The target is a reverse transcriptase Ty1/copia-type domain-containing protein from Austropuccinia psidii MF-1.

Target sequence: MLGVKITHDKNFISLDQQHFIESLLKLYGMGKCKPVSTPLPPQAHMGPASEDELARFKELKISYRSAIGSINYLSTASRPDLSYAVSSLSQFLENPGINHWNNFLHVLKYLNGSQDVGLV

Starting nanobody, numbered sequentially along the chain: DVQLVESGGGSVQAGGSLRLSCAASGKTFDILLYGWFRQAPGKEREGVAAGLRHINRTYYADSVKGRFTVSLDNAENTVYLQMNSLKPEDTALYYCAALVRLVSLLVGEEDFDYWGQGTQVTVSS

Structure prediction before any mutation:
């Protein structure tokens, strides 16, 4: 999967996967999170966001699309265990709420607890 | 939006040193990677050095390894390029760039979202 960027013919930097994951964790405030053992919690709240949930997420001023794009890359490159979570979260790219964001953060907690496994 | 402003360019004799600075302003929270690029007259722009914002990891083109060092001051939203042992072939317009979306392990020029206007470095023999 490395090097599969069909729109690019001039690569400058090759990141390793652990640095990729660590950068995401630190960006989203999860560098010292308590790890979890599943990509999504049991019975994850994944329905459409309420008005309150939309407003609370908007206050964070975070690009949901960028965040999902990063874990989508991981799911296709090396972490197929993320596929369901990514697919589920991707349904809300147009109208993300704090509920969807909290599920994304759960994925990051899972990545923190499993990056030593070396899945590839 | 992110704005990047380079400074510190100038003229120096071969073997000399310069330190470039790049001050970032605006919505800098999302920046994941800073890059330095350069373009000599008549040549394509090339990557020189880069640094991940949140972890201590830096990257260098083979032509500058051991001579150039990237450092970051996240409190000041500033990235630096220390250029030592300069050669005439280092003469170029140097650009600072920032990437706010990390969606591949392979990163090239086209992945950088924001660019400065550049600062000229001229190395005379």
């Amino acid at each position: 999967m490395l090097g599969v960027k069909i729109t690019h013919d001039k690569n400058f930097i090759s990141l390793d996967q652990q640095h990729f994951i660590e950068s995401l964790l630190k960006l989203y405030g999860m560098g010292k999170c308590k790890p979890v053992s599943t990509p999504l919690p049991p019975q994850a709240h994944m329905g459409p966001a309420s008005e309150d949930e939309l407003a609370r997420f908007k206050e964070l001023k975070i690009s949901y699309r960028s965040a999902i794009g990063s874990i989508n890359y991981l799911s296709t490159a090396s972490r197929p265990d993320l596929s369901y979570a990514v697919s589920s979260l991707s349904q809300f790219l147009e109208n993300p709420g704090i509920n969807h964001w909290n599920n994304f953060l759960h994925v990051l907690k899972y990545l923190n607890g499993s990056q030593d496994v070396g899945l590839v | 939006d992110v704005q990047l402003v380079e400074s510190g360019g100038g003229s120096v004799q071969a073997g000399g040193s310069l330190r470039l600075s790049c001050a970032a302003s605006g919505k800098t929270f999302d920046i994941l990677l800073y890059g330095w690029f350069r373009q000599a007259p008549g040549k394509e722009r090339e990557g020189v050095a880069a640094g991940l914002r949140h972890i201590n990891r830096t990257y260098y083109a083979d032509s500058v390894k051991g001579r150039f060092t990237v450092s970051l001051d996240n409190a000041e939203n500033t990235v630096y390029l220390q250029m030592n042992s300069l050669k005439p072939e280092d003469t170029a317009l140097y650009y600072c760039a920032a990437l706010v979306r990390l969606v591949s392990l392979l990163v090239g020029e086209e992945d950088f979202d924001y660019w400065g206007q550049g600062t000229q470095v001229t190395v005379s023999s």

All structures and outcomes here come from comparing computed models of the interface, not from measurement.

## Design 1: positions 32 and 54

The first design combines Leu32→Ile in CDR1 with His54→Leu in CDR2. Both original residues lie against one target helix, Leu32 at Ser23 and Leu27, and His54 at Lys26 and Leu27.

The pair outperforms the starting nanobody in silico and becomes the reference. Ile32 touches only Leu27, while Leu54 keeps the histidine's partners. Leucine may suit the nonpolar surface of Leu27 and the lysine's hydrocarbon stem, but neither mutation can be credited alone.

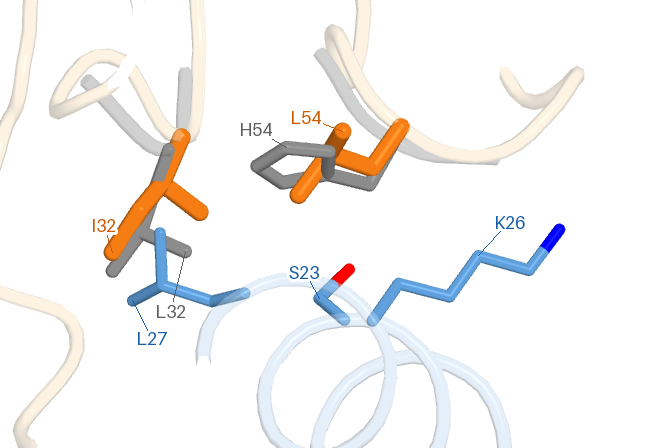
Leu32→Ile and His54→Leu beside target Ser23, Lys26 and Leu27, with old side chains gray, new ones orange and target residues blue. Dashes in these pictures mark polar contacts in a single prediction; a bond that most other predictions lack is treated as absent in the text.

## Design 2: position 54

Leu54→Tyr puts an aromatic ring where leucine meets target Lys26 and Leu27.

Predicted affinity is essentially unchanged, and the reference stays. Tyrosine contacts the same residues, suggesting that this site accepts a larger side chain without rewarding it.

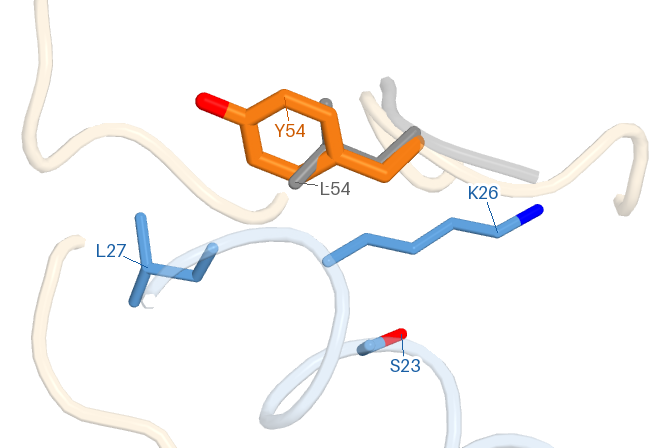
Leu54→Tyr with target Ser23, Lys26 and Leu27.

## Design 3: position 105

Leu105→Phe enlarges a CDR3 residue that sits among target Leu15, Gln17, Phe20 and Tyr73, its backbone hydrogen-bonded to Leu15 and Tyr73.

The modelled interface improves, and this design becomes the reference. Phe105 keeps the hydrogen bonds and trades side-chain contact with Leu15 for contact with Leu74. Elsewhere, binder Leu52 meets target Leu15, and binder Phe112 meets Ile13. The ring probably fills this largely hydrophobic, aromatic pocket more completely.

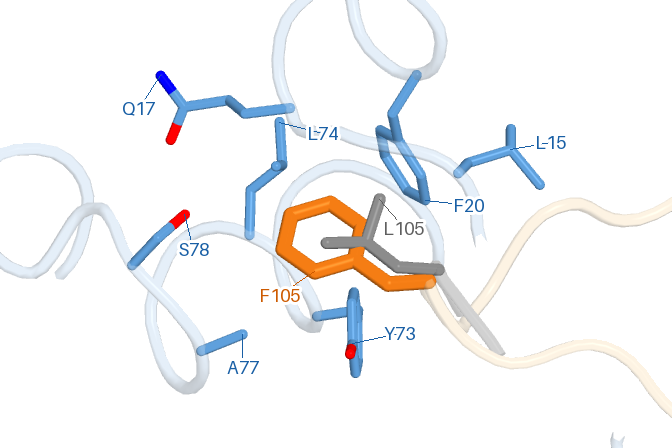
Leu105→Phe among target Leu15, Gln17, Phe20, Tyr73 and Leu74.

## Design 4: positions 104 and 105

Ser104→Lys and Phe105→Asp introduce adjacent charges into CDR3. The serine rests against target Tyr73, and the phenylalanine against Gln17, Phe20, Tyr73 and Leu74.

This design comes out far behind in the prediction. Both new residues touch Tyr73, and Asp105 hydrogen-bonds to it, but position 105 loses Gln17, Phe20 and Leu74. A small carboxylate is probably a poor occupant of a nonpolar pocket, although the lysine may share responsibility.

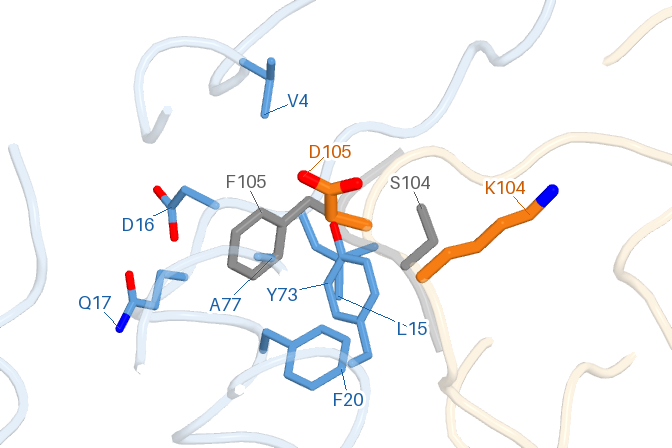
Ser104→Lys and Phe105→Asp near target Leu15, Gln17, Phe20 and Tyr73.

## Design 5: positions 103 and 110

Val103→Leu and Glu110→Ile both alter CDR3. The valine lies against Gly69 on a target helix, whereas the glutamate has no lasting contact.

Predicted affinity falls. The nanobody binds in a different pose, with Leu103 against Phe20, Ser70 and Tyr73, and Ile110 still without a steady partner. The longer leucine may not fit the close approach to Gly69, but the mutations' effects cannot be separated.

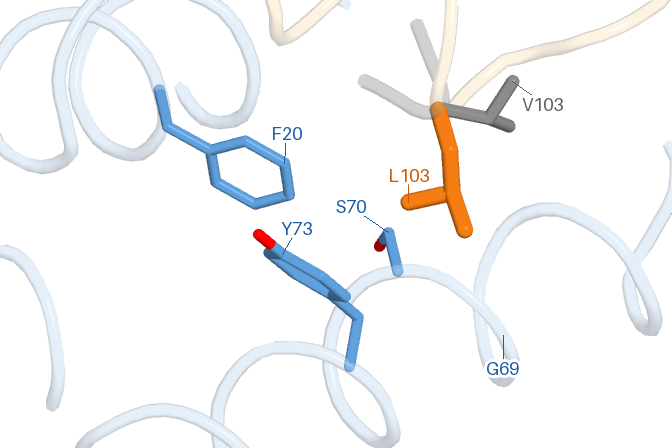
Val103→Leu with target Phe20, Gly69, Ser70 and Tyr73.

## Design 6: positions 54 and 105

Leu54→His and Phe105→Leu restore two starting residues. In the reference, Leu54 touches target Lys26 and Leu27 and makes a backbone hydrogen bond to Lys26, while Phe105 reaches Leu74 in its pocket.

The modelled interface deteriorates sharply. That hydrogen bond and the Leu74 contact disappear, and binder Val107 and Phe112 lose their side-chain contact with target Ile13. Design 3 implicates the loss of phenylalanine; the histidine's share is uncertain.

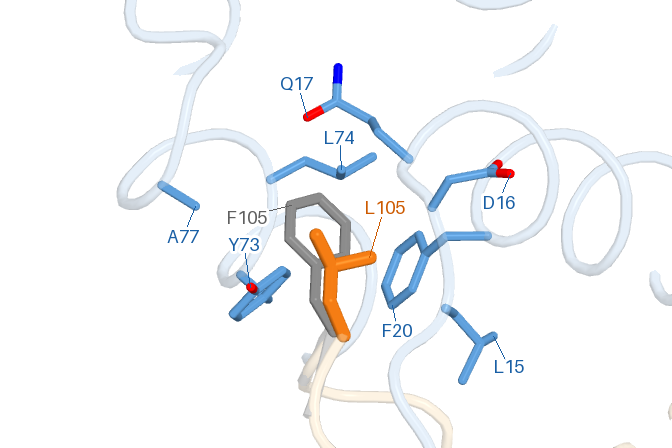
Phe105→Leu among target Leu15, Gln17, Phe20, Tyr73 and Leu74.

## Design 7: position 104

Ser104→Met lengthens a small CDR3 side chain whose only partner is target Tyr73.

The mutation is predicted to weaken binding greatly. Met104 reaches Asp16, Gln17, Phe20, Tyr73, Leu74 and Ala77, but the pose shifts, parting binder Ile32 from target Leu27 and binder Leu54 from Lys26. Methionine appears to compete for the pocket Phe105 uses, so extra local contact comes at the expense of the overall fit.

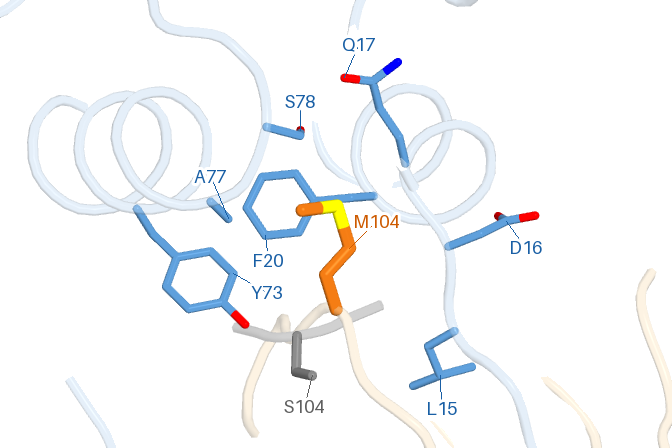
Ser104→Met near target Asp16, Gln17, Phe20, Tyr73 and Ala77.

## Design 8: positions 32 and 107

Ile32→Val shortens the CDR1 residue touching target Leu27. Val107→Leu lengthens a CDR3 residue that lies against Ile13 on a target strand and pairs with its backbone.

The prediction is about level with the reference, which is retained. Both contacts persist, and Leu107 also hydrogen-bonds to the Phe12 backbone, while binder Leu102 loses target Leu15. Modest aliphatic exchanges seem tolerated, though opposing effects could cancel.

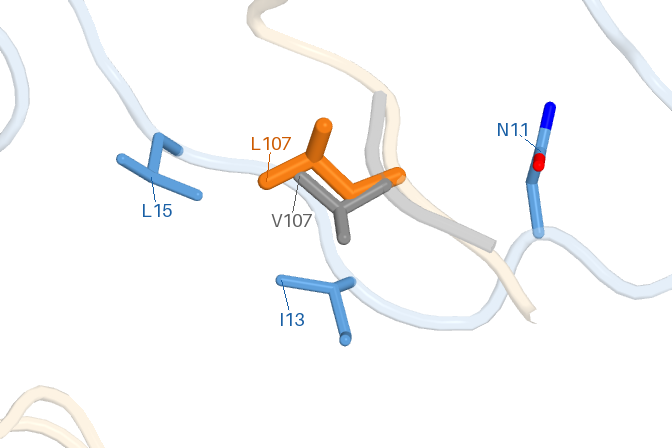
Val107→Leu with target Asn11, Ile13 and Leu15.

## Design 9: position 29

Phe29→Asn replaces a CDR1 ring that only grazes target Leu27 in the reference.

Predicted binding hardly moves, and the mutation is not kept. Asparagine is equally peripheral, which probably explains why so different a side chain matters so little.

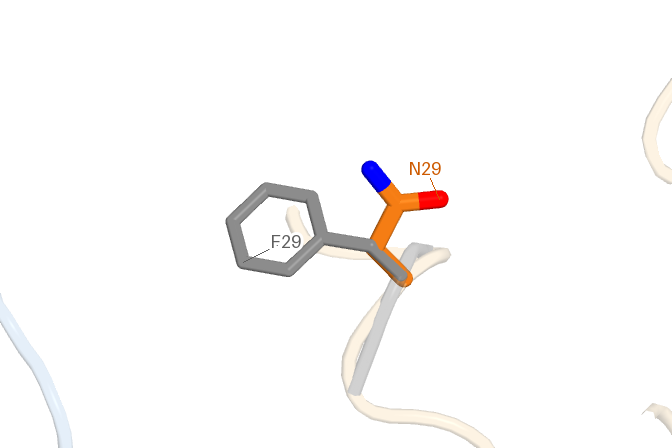
Phe29→Asn, with no target residue near enough to be drawn.

## Design 10: positions 50 and 102

Ala50→Met in CDR2 accompanies Leu102→Tyr in CDR3. The alanine touches target Phe12 and Ile13; the leucine touches Leu15 and Phe20 and makes a backbone hydrogen bond to Ser70.

The combination underperforms severely in silico. No reliable binding arrangement emerges, so new contacts cannot be assigned. Either enlargement could crowd a closely fitted site.

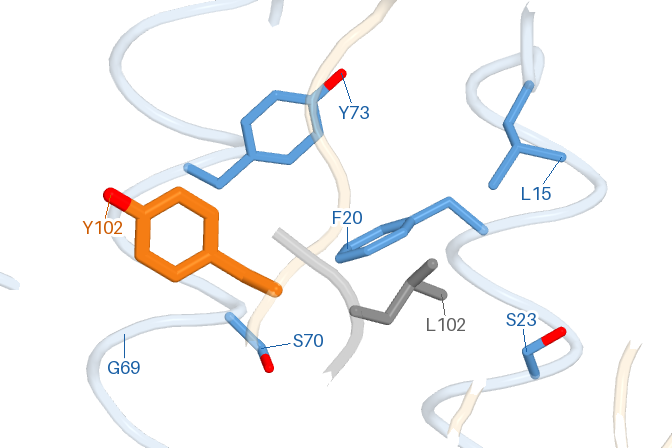
Leu102→Tyr near target Leu15, Phe20, Ser23 and Ser70.

## Design 11: position 59

Tyr59→Leu removes a CDR2 ring that spans target Ile13 and Leu15.

Predicted affinity falls steeply. Leu59 reaches only Ile13. Binder Leu102 also loses target Leu15, and the hydrogen bond from binder Leu54 to target Lys26 disappears. Hydrophobicity alone seems insufficient here; tyrosine's reach may help seat the neighboring loops.

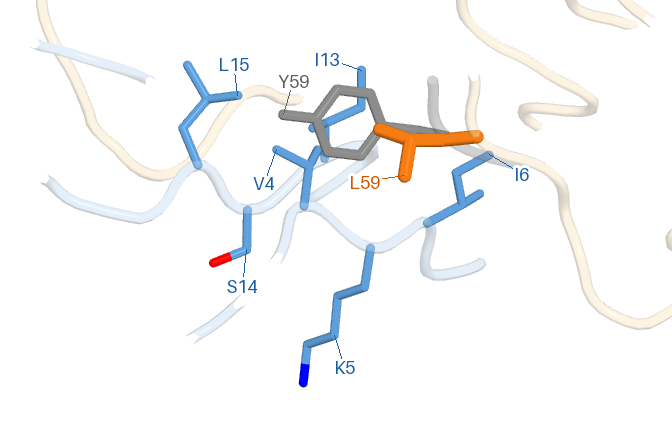
Tyr59→Leu beside target Ile13, Ser14 and Leu15.

## Design 12: position 107

Val107→Trp places the largest side chain where CDR3 touches and pairs with target Ile13.

The design finishes far behind in the prediction, and its placement on the target is too uncertain to interpret. Since leucine is accommodated in design 8, the indole probably exceeds the room beside the strand.

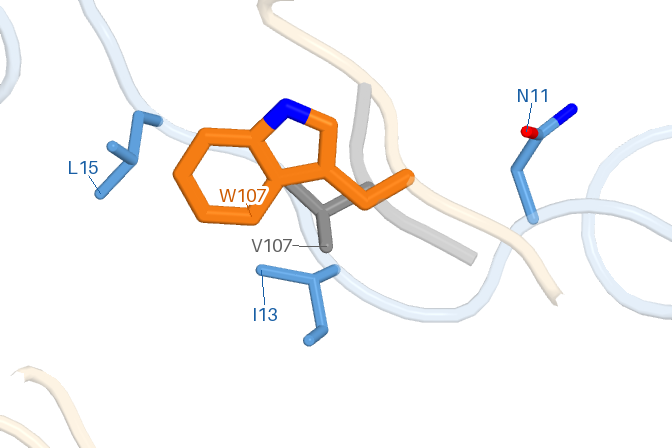
Val107→Trp with target Asn11, Ile13 and Leu15.

## Design 13: position 105

Phe105→Lys substitutes a flexible, charged chain for the ring contacting target Gln17, Phe20, Tyr73 and Leu74.

Binding is predicted to weaken markedly. Lys105 preserves the backbone hydrogen bonds and touches Leu15 and Tyr73, but loses Gln17, Phe20 and Leu74. Together with the leucine and aspartate variants, this suggests that backbone bonds cannot make up for a poorly filled pocket.

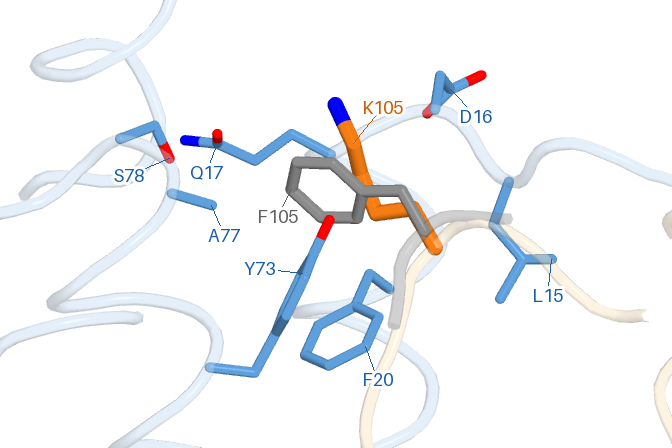
Phe105→Lys among target Leu15, Gln17, Phe20 and Tyr73.

## Design 14: positions 102 and 105

Leu102→Phe and Phe105→Leu exchange two CDR3 side chains. Both touch target Phe20 in the reference, where Leu102 also meets Leu15 and hydrogen-bonds to Ser70, and Phe105 reaches Leu74.

The swap underperforms by a wide margin in silico. Phe102 gains Ser23 but loses the Ser70 bond, and Leu105 falls short of Leu74. Binder Val103 and Ser104 also leave target Gly69 and Tyr73. A ring at 102 apparently cannot replace one at 105 and may itself displace the loop.

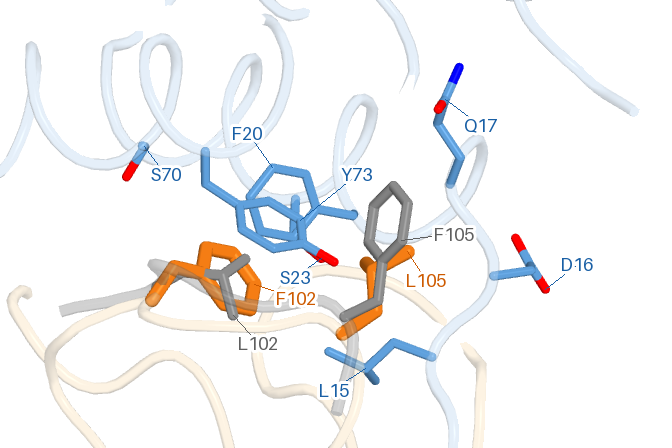
Leu102→Phe and Phe105→Leu with target Leu15, Phe20, Ser23, Ser70 and Tyr73.

## Design 15: positions 59 and 104

Tyr59→Gln replaces the CDR2 ring lying over target Ile13 and Leu15, and Ser104→Tyr enlarges the CDR3 residue beside Tyr73.

The modelled interface deteriorates greatly, leaving no dependable pose from which to read contacts. Designs 7 and 11 suggest that either added bulk at 104 or loss of the ring at 59 could contribute.

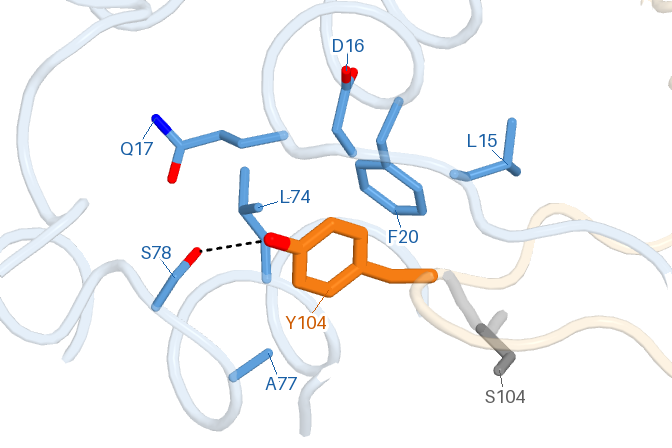
Ser104→Tyr near target Gln17, Phe20, Leu74 and Ala77.

## The resulting nanobody

Design 3 is the best overall, carrying Leu32→Ile, His54→Leu and Leu105→Phe. It far outperforms the starting nanobody in silico, and its interface is predicted with confidence.

Final sequence: DVQLVESGGGSVQAGGSLRLSCAASGKTFDIILYGWFRQAPGKEREGVAAGLRLINRTYYADSVKGRFTVSLDNAENTVYLQMNSLKPEDTALYYCAALVRLVSFLVGEEDFDYWGQGTQVTVSS

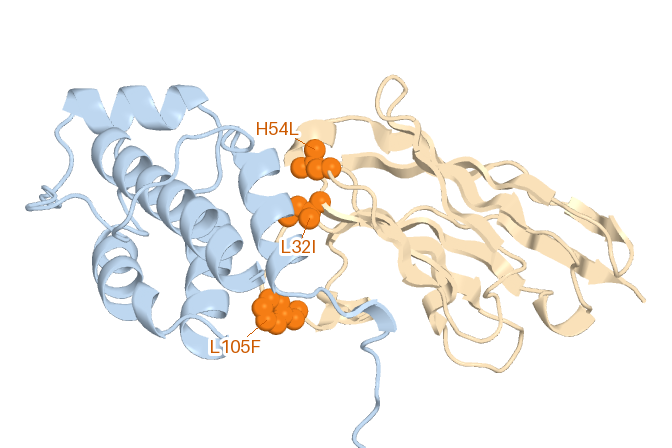
The final complex, with the target pale blue, the binder pale orange and side chains that differ from the start shown as orange spheres.

## What the target asks of a binder

The predictions favor phenylalanine at binder position 105, set among target Gln17, Phe20, Tyr73 and Leu74, over leucine or a charged residue. They also favor Tyr59 across target Ile13 and Leu15, a small residue at 104, and a moderate aliphatic side chain at 107, where the backbone pairs with the target strand.

Leucine and tyrosine serve about equally at binder position 54, against target Lys26 and Leu27. Isoleucine or valine appears adequate at 32, and position 29 seems permissive. Binder Glu44 and Glu109 form modelled salt bridges with target Lys10, though their contribution is untested.

The predictions argue against charge at 105, bulk at 104, tryptophan at 107 and removing the ring at 59. They also lean toward keeping Ala50, Leu102 and Val103, although that evidence comes only from paired mutations.